The target was the acid stress chaperone HdeB from Succinivibrionaceae.

Target sequence: MKKLLASAVAALALTVTANVASAEEQDVAKIKCSEFLQSGSTMPLLIMWIDGYLSAASDNTTMDDAYIEELGNKLGEFCGKNQNATLWDAINSLSDE

Starting minibinder: SLMALLRAHSDEELTRAHRAGLDSGLERIARVFGNGVDPEEVRRFVREQDRAFERFLRSLRAA

All structures and effects described here were predicted by computation and judged at the binding interface; none was measured.

The first step was L5M+R28L, with which the binder was predicted to bind the target more tightly. In the binder's first helix, Leu5 had rested on the target's Pro44, and the longer Met5 reached Met43 as well. In the second helix, Arg28 gave up a hydrogen bond to the target's Tyr53, while Leu28 packed against that ring and against Leu12 and Thr15. The binder's Gln49 also gained a hydrogen bond to the target's Asn60 backbone. Wider nonpolar contact may explain the gain, though neither mutation was tested alone. This variant became the template, the design on which further mutations were made.

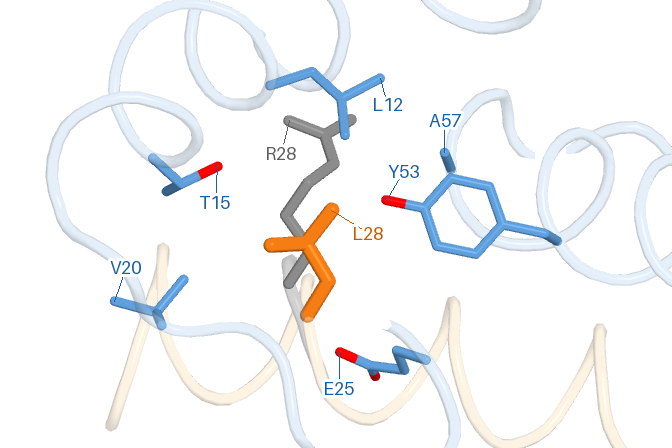
R28L with the target's Leu12, Thr15 and Tyr53, showing the old side chain in gray, the new one in orange and target residues in blue. Each close-up shows one of several predicted models, with close polar atoms joined by dashes; the text goes by what most predictions agree on, which may be fewer bonds.

With H18Y+I29V, both in the second helix, the predicted association seemed to hold. Tyr18 kept the histidine's packing on the target's Gly52 and Met63 but lost its hydrogen bond to Asp51. Val29 withdrew from the target's Leu5 and only grazed Ala56 and Ala57. The hydrogen bond from position 18 thus appeared dispensable in this pairing. The template was unchanged.

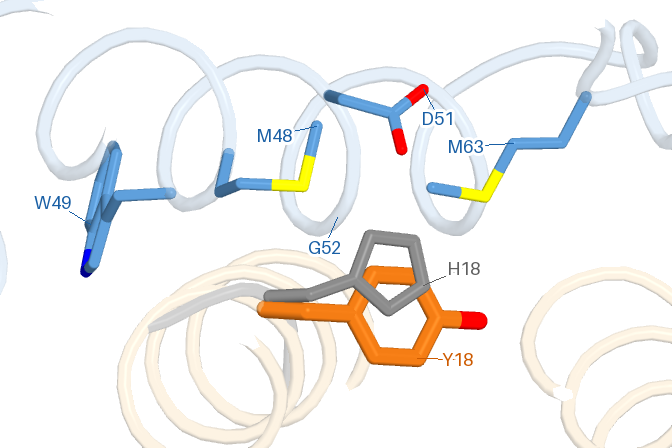
H18Y with the target's Asp51, Gly52 and Met63.

In simulations of the complex, the I29V+F56W variant was predicted to bind more favorably than the template. In the third helix, Trp56 retained the phenylalanine's packing on the target's Met48, Met63, Asp64 and Ile68, and added a hydrogen bond to Asp65. An indole offers both a broad nonpolar face and an NH donor, which suits a hydrophobic patch with an acidic rim. Val29 this time stayed on the target's Leu5, losing the contact with Ala57. The tryptophan was the more plausible source of the gain, but it was not isolated. Both mutations were carried forward.

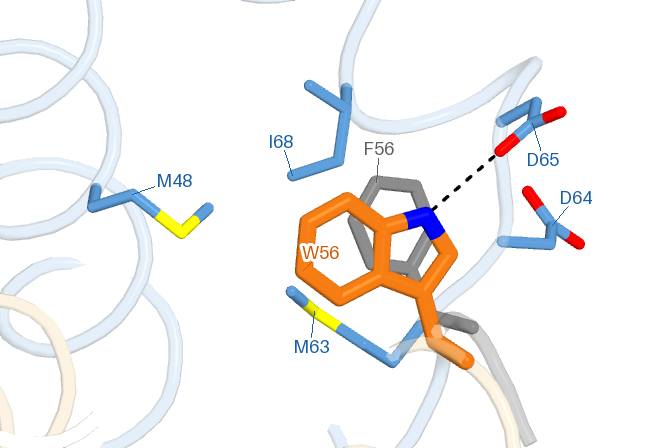
F56W with the target's Met48, Met63, Asp64, Asp65 and Ile68.

When the binder underwent Q49K, its complex was predicted to form more readily. Gln49, in the third helix, had made hydrogen bonds to the target's Ser55 and the backbone of Asn60. Lys49 kept the bond to Ser55, exchanged the Asn60 backbone for that of Thr62, packed along Ser55 and Thr61, and formed a salt bridge with Asp51. The gain belonged to this mutation alone, probably because lysine could place a positive charge among a carboxylate and other oxygen acceptors. Lys49 joined the template.

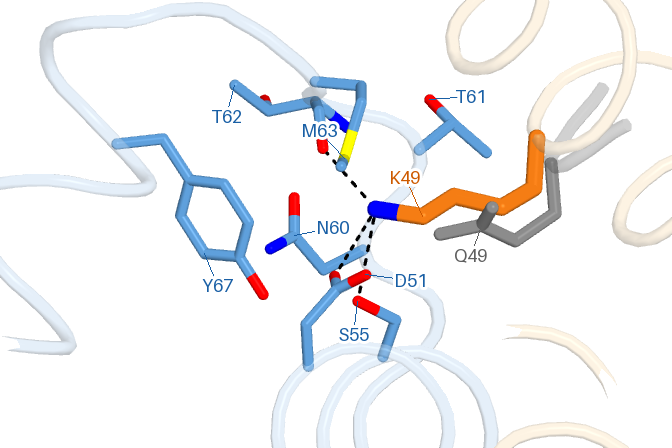
Q49K with the target's Asp51, Ser55, Asn60, Thr61 and Thr62.

With M3H+E13L, the modelled binder appeared to bind just as tightly. Met3, in the first helix, had lain across the target's Asp65, Ile68 and Glu69, whereas His3 merely brushed Asp65. Position 13, in the second helix, stayed marginal to the target's Leu45 as either glutamate or leucine. Small packing gains elsewhere, including the binder's Ala52 on the target's Met63, may have offset the loss. Neither mutation was kept.

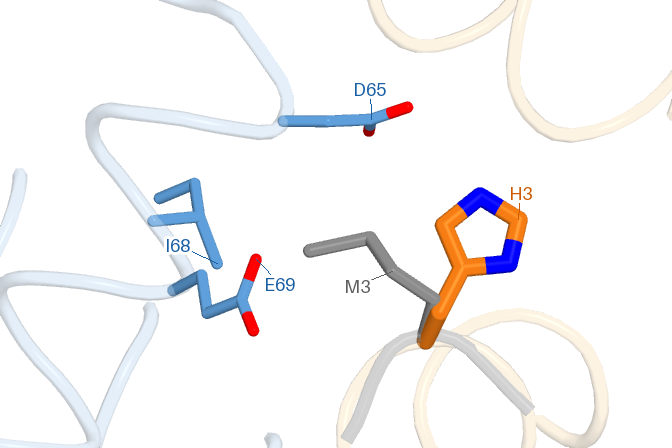
M3H with the target's Asp65, Ile68 and Glu69.

With L14F, the predicted association deteriorated sharply. Leu14, in the second helix, had packed on the target's Met48, and Phe14 extended to Pro44 and Leu45 too. However, the binder's Met3, Met5 and Leu6 lost their respective contacts with the target's Ile68, Met43 and Met48. The ring probably crowded the site and displaced the first helix, so that one residue gained contacts at its neighbors' expense. Leu14 was retained.

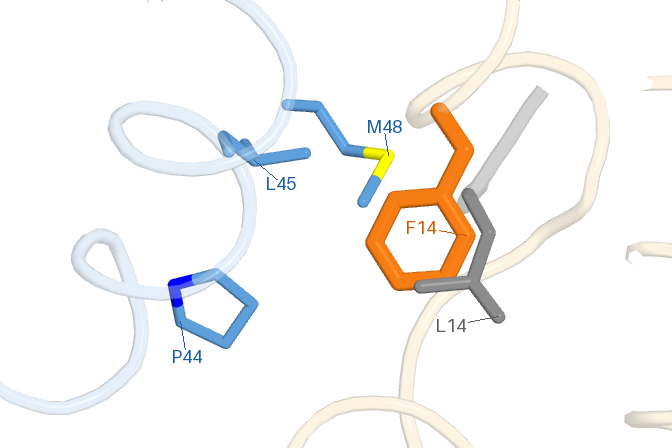
L14F with the target's Pro44, Leu45 and Met48.

In simulations, the F33V+W56I variant was computed to bind less favorably than the template. Phe33, in the second helix, had covered the target's Leu4 and Ala8, while Val33 made only a glancing contact with Val9. Ile56 still met the target's Met63, Asp64 and Ile68, but lost Met48 and the hydrogen bond to Asp65. Shorter, branched side chains apparently could not replace the two aromatics, although their shares of the loss were unknown. The variant was set aside.

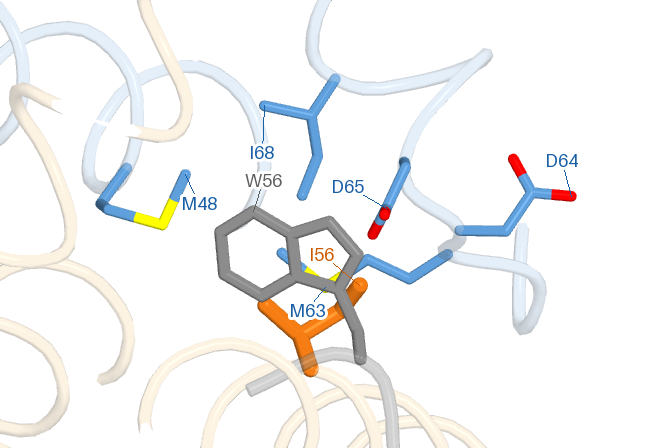
W56I with the target's Met48, Met63, Asp64, Asp65 and Ile68.

After L6V+F33L, the complex was expected to form about as readily as before. Val6, in the first helix, kept the target's Pro44 but no longer reached Met48, and Leu33 kept Ala8 but not Leu4. Both positions tolerated a smaller hydrophobic residue, so an aromatic ring at 33 did not seem essential. The template stood.

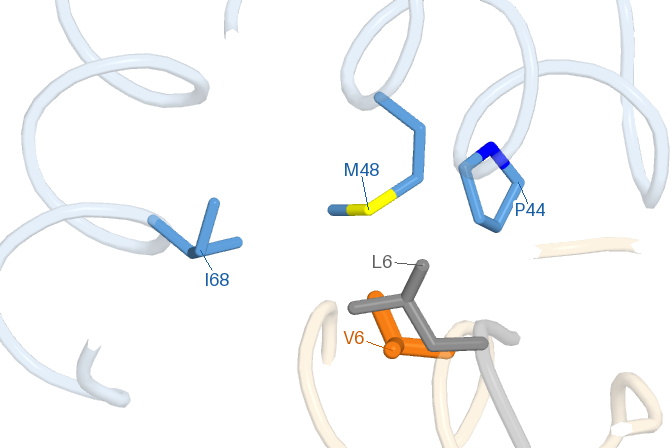
L6V with the target's Pro44, Met48 and Ile68.

With A17R+E48P, the binder was predicted to bind far less tightly. Ala17, in the second helix, had sat against the target's Leu45, and Glu48, in the third, against Thr61. The variant could not be placed reliably on the target, so its contacts were unknown. Arginine may have been too large for the alanine's site, and proline, which lacks a backbone NH, may have disrupted its helix. Both were discarded.

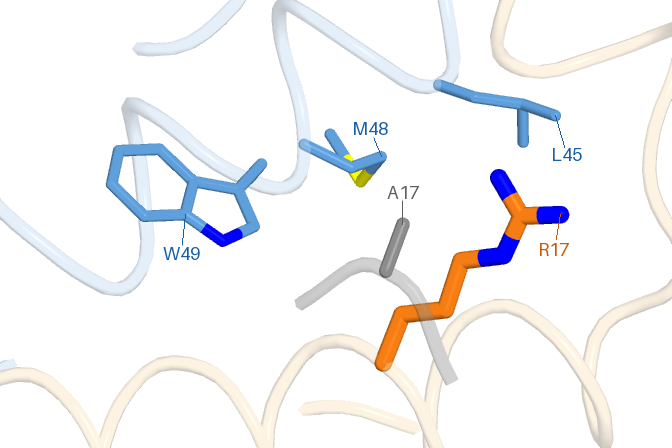
A17R, with the variant laid onto the earlier design's pose, near the target's Leu45, Met48 and Trp49.

With E41V+F45Y, both in the third helix, the modelled association seemed to weaken. Val41 lost the glutamate's contact with the target's Met1. Phe45 had packed widely on the target's Ser55, Ala56, Asp59, Asn60 and Thr61; Tyr45 made a hydrogen bond to the Ala56 backbone but packed only on Ala56 and Asp59. Accommodating the hydroxyl may have drawn the ring away from the target's loop, though the valine could also have contributed. The pair was not adopted.

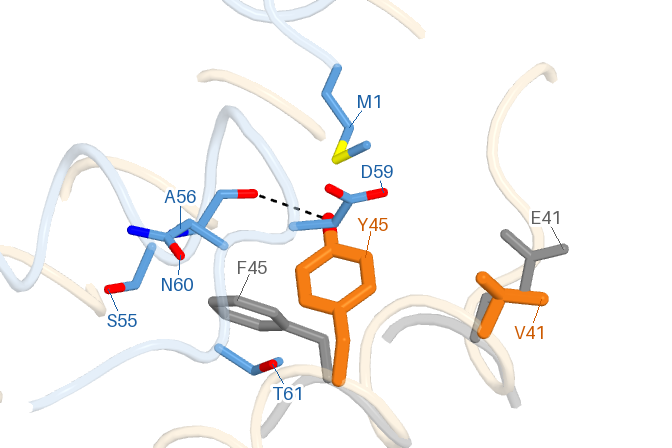
F45Y and E41V with the target's Met1, Ser55, Ala56, Asp59, Asn60 and Thr61.

In simulations, the A17E+F53H variant was predicted to bind less favorably than the template. Glu17 still packed on the target's Leu45, and His53, in the third helix, still packed on Met63, so the contacts did not explain the loss. One possibility was the cost of putting polar groups against nonpolar side chains. The template kept Ala17 and Phe53.

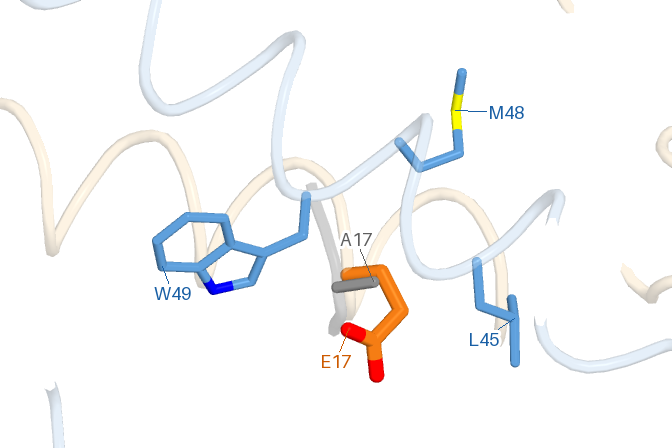
A17E with the target's Leu45, Met48 and Trp49.

Once the binder carried E13D+L26A, its complex was predicted to form less readily. Asp13 was as peripheral to the target's Leu45 as the glutamate had been. Leu26, also in the second helix, had packed on the target's Ala56, which Ala26 scarcely reached. The binder's Leu14 and Ser24 also came away from the target's Met48 and Trp49. Lost bulk at 26 was the likelier cause, although aspartate also favors helices less than glutamate does. Neither mutation was carried forward.

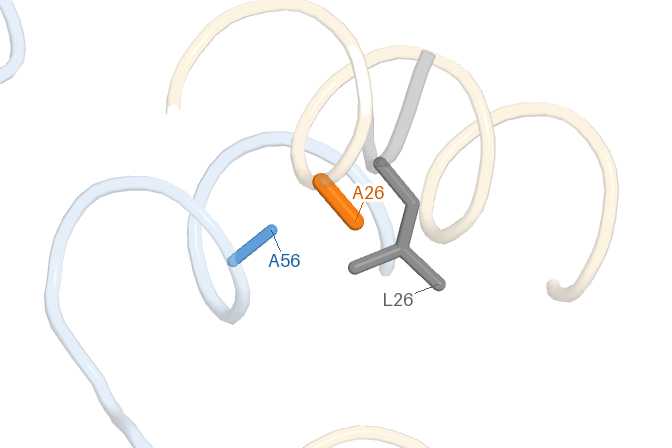
L26A with the target's Ala56.

With M3K, the binder appeared to bind just as tightly in the prediction. Lys3 formed a salt bridge with the target's Asp65 but gave up the methionine's packing on Ile68 and Glu69. Together with the earlier histidine, this suggested a permissive position where a new charge pair brought no net benefit. Met3 stayed.

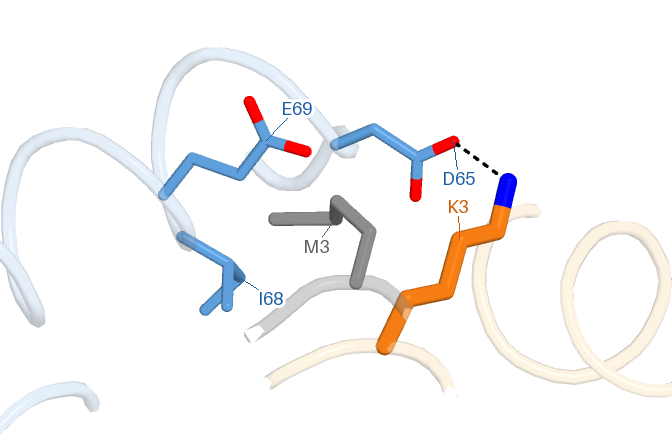
M3K with the target's Asp65, Ile68 and Glu69.

With K49F, the computed association deteriorated. Phe49 packed on the target's Gly52, Ser55 and Thr61, but could make neither the salt bridge nor the lysine's hydrogen bonds. The binder's His18 also lost its bond to the target's Asp51, and packing by its Leu14 and Leu22 fell away. Nonpolar bulk seemed a poor substitute for charge at this polar site, and Lys49 remained.

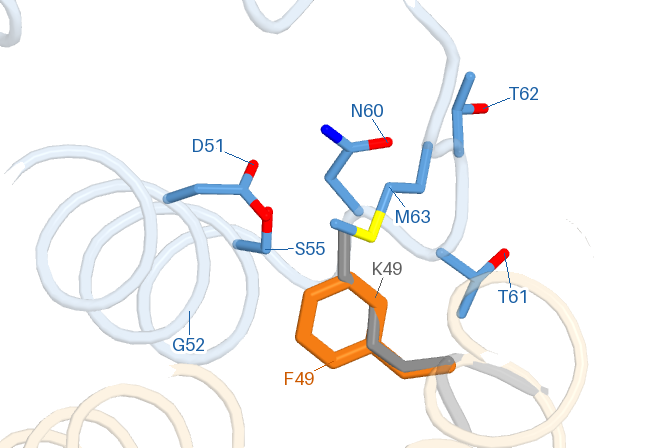
K49F, with the old binder laid onto the new pose, near the target's Asp51, Gly52, Ser55, Thr61 and Thr62.

From simulations of the complex, the K49Q+A52W variant was expected to bind less favorably than the template. Gln49 regained its hydrogen bond to the target's Asn60 backbone, but lost the links to Asp51, Ser55 and Thr62. A helical turn away, Trp52 packed on the target's Thr61, Thr62 and Met63, a stretch that alanine had hardly met. That added surface did not appear to compensate for the lysine, whose predicted advantage over glutamine had already been isolated. The template was kept.

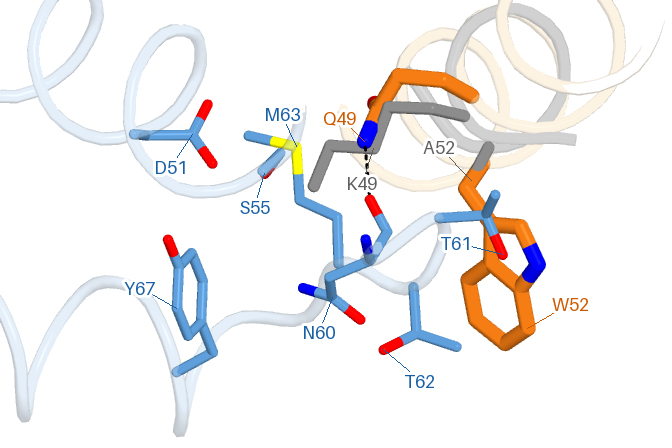
K49Q and A52W with the target's Asp51, Ser55, Asn60, Thr61, Thr62 and Met63.

After G36A, the complex was expected to form as readily as before. Neither glycine nor alanine, in the loop between the binder's second and third helices, made a lasting contact with the target. The binder's Leu28 picked up the target's Ala8, without evident benefit, and the mutation was not adopted.

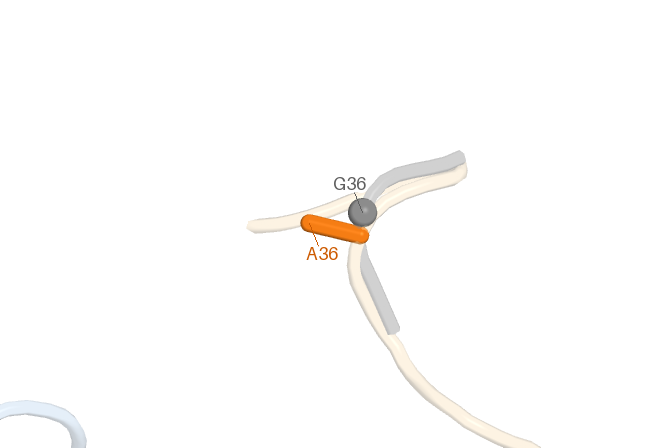
G36A, with no target residue close enough to be drawn.

The best design overall was therefore the template carrying L5M+R28L+I29V+Q49K+F56W. It was predicted to bind far better than the starting design, and its interface was modelled with confidence.

Final sequence: SLMAMLRAHSDEELTRAHRAGLDSGLELVARVFGNGVDPEEVRRFVREKDRAFERWLRSLRAA

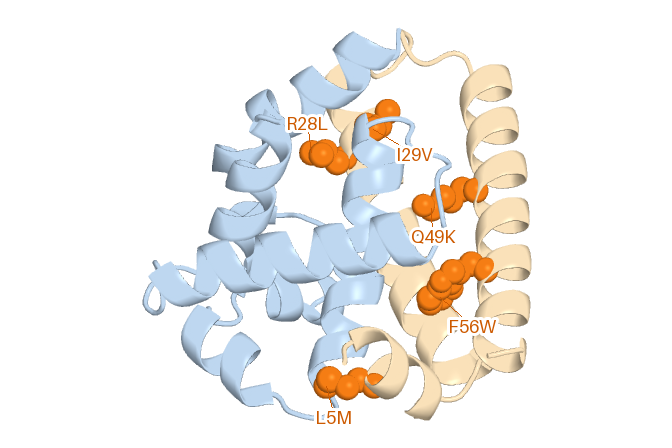
The whole final complex, with the target in pale blue, the binder in pale orange and side chains that differ from the start as orange spheres.

The predictions favored a binder that combined fitted hydrophobic packing with a well-placed positive charge. The clearest preference was for lysine at binder position 49, facing the target's Asp51, Ser55 and Thr62 backbone. The favored designs also had tryptophan at 56, covering the target's Met48, Met63 and Ile68 while hydrogen bonding to Asp65. With less certainty, since these were changed in pairs, they favored Met5 on the target's Met43 and Pro44, Leu28 on Leu12, a small Ala17 on Leu45, Leu26 on Ala56, Phe45 along the stretch from Ser55 to Thr61, and Phe53 on Met63. Binder positions 3, 6, 18, 33 and 36 tolerated some change.

The predictions disfavored an aromatic ring in place of the binder's Leu14 and a neutral residue at 49. Pairs that put a charged residue at 17, a proline in the third helix, or a smaller side chain at 26 or 56 also fared worse. An added contact was not enough in itself, and was best judged alongside what that residue and its neighbors gave up.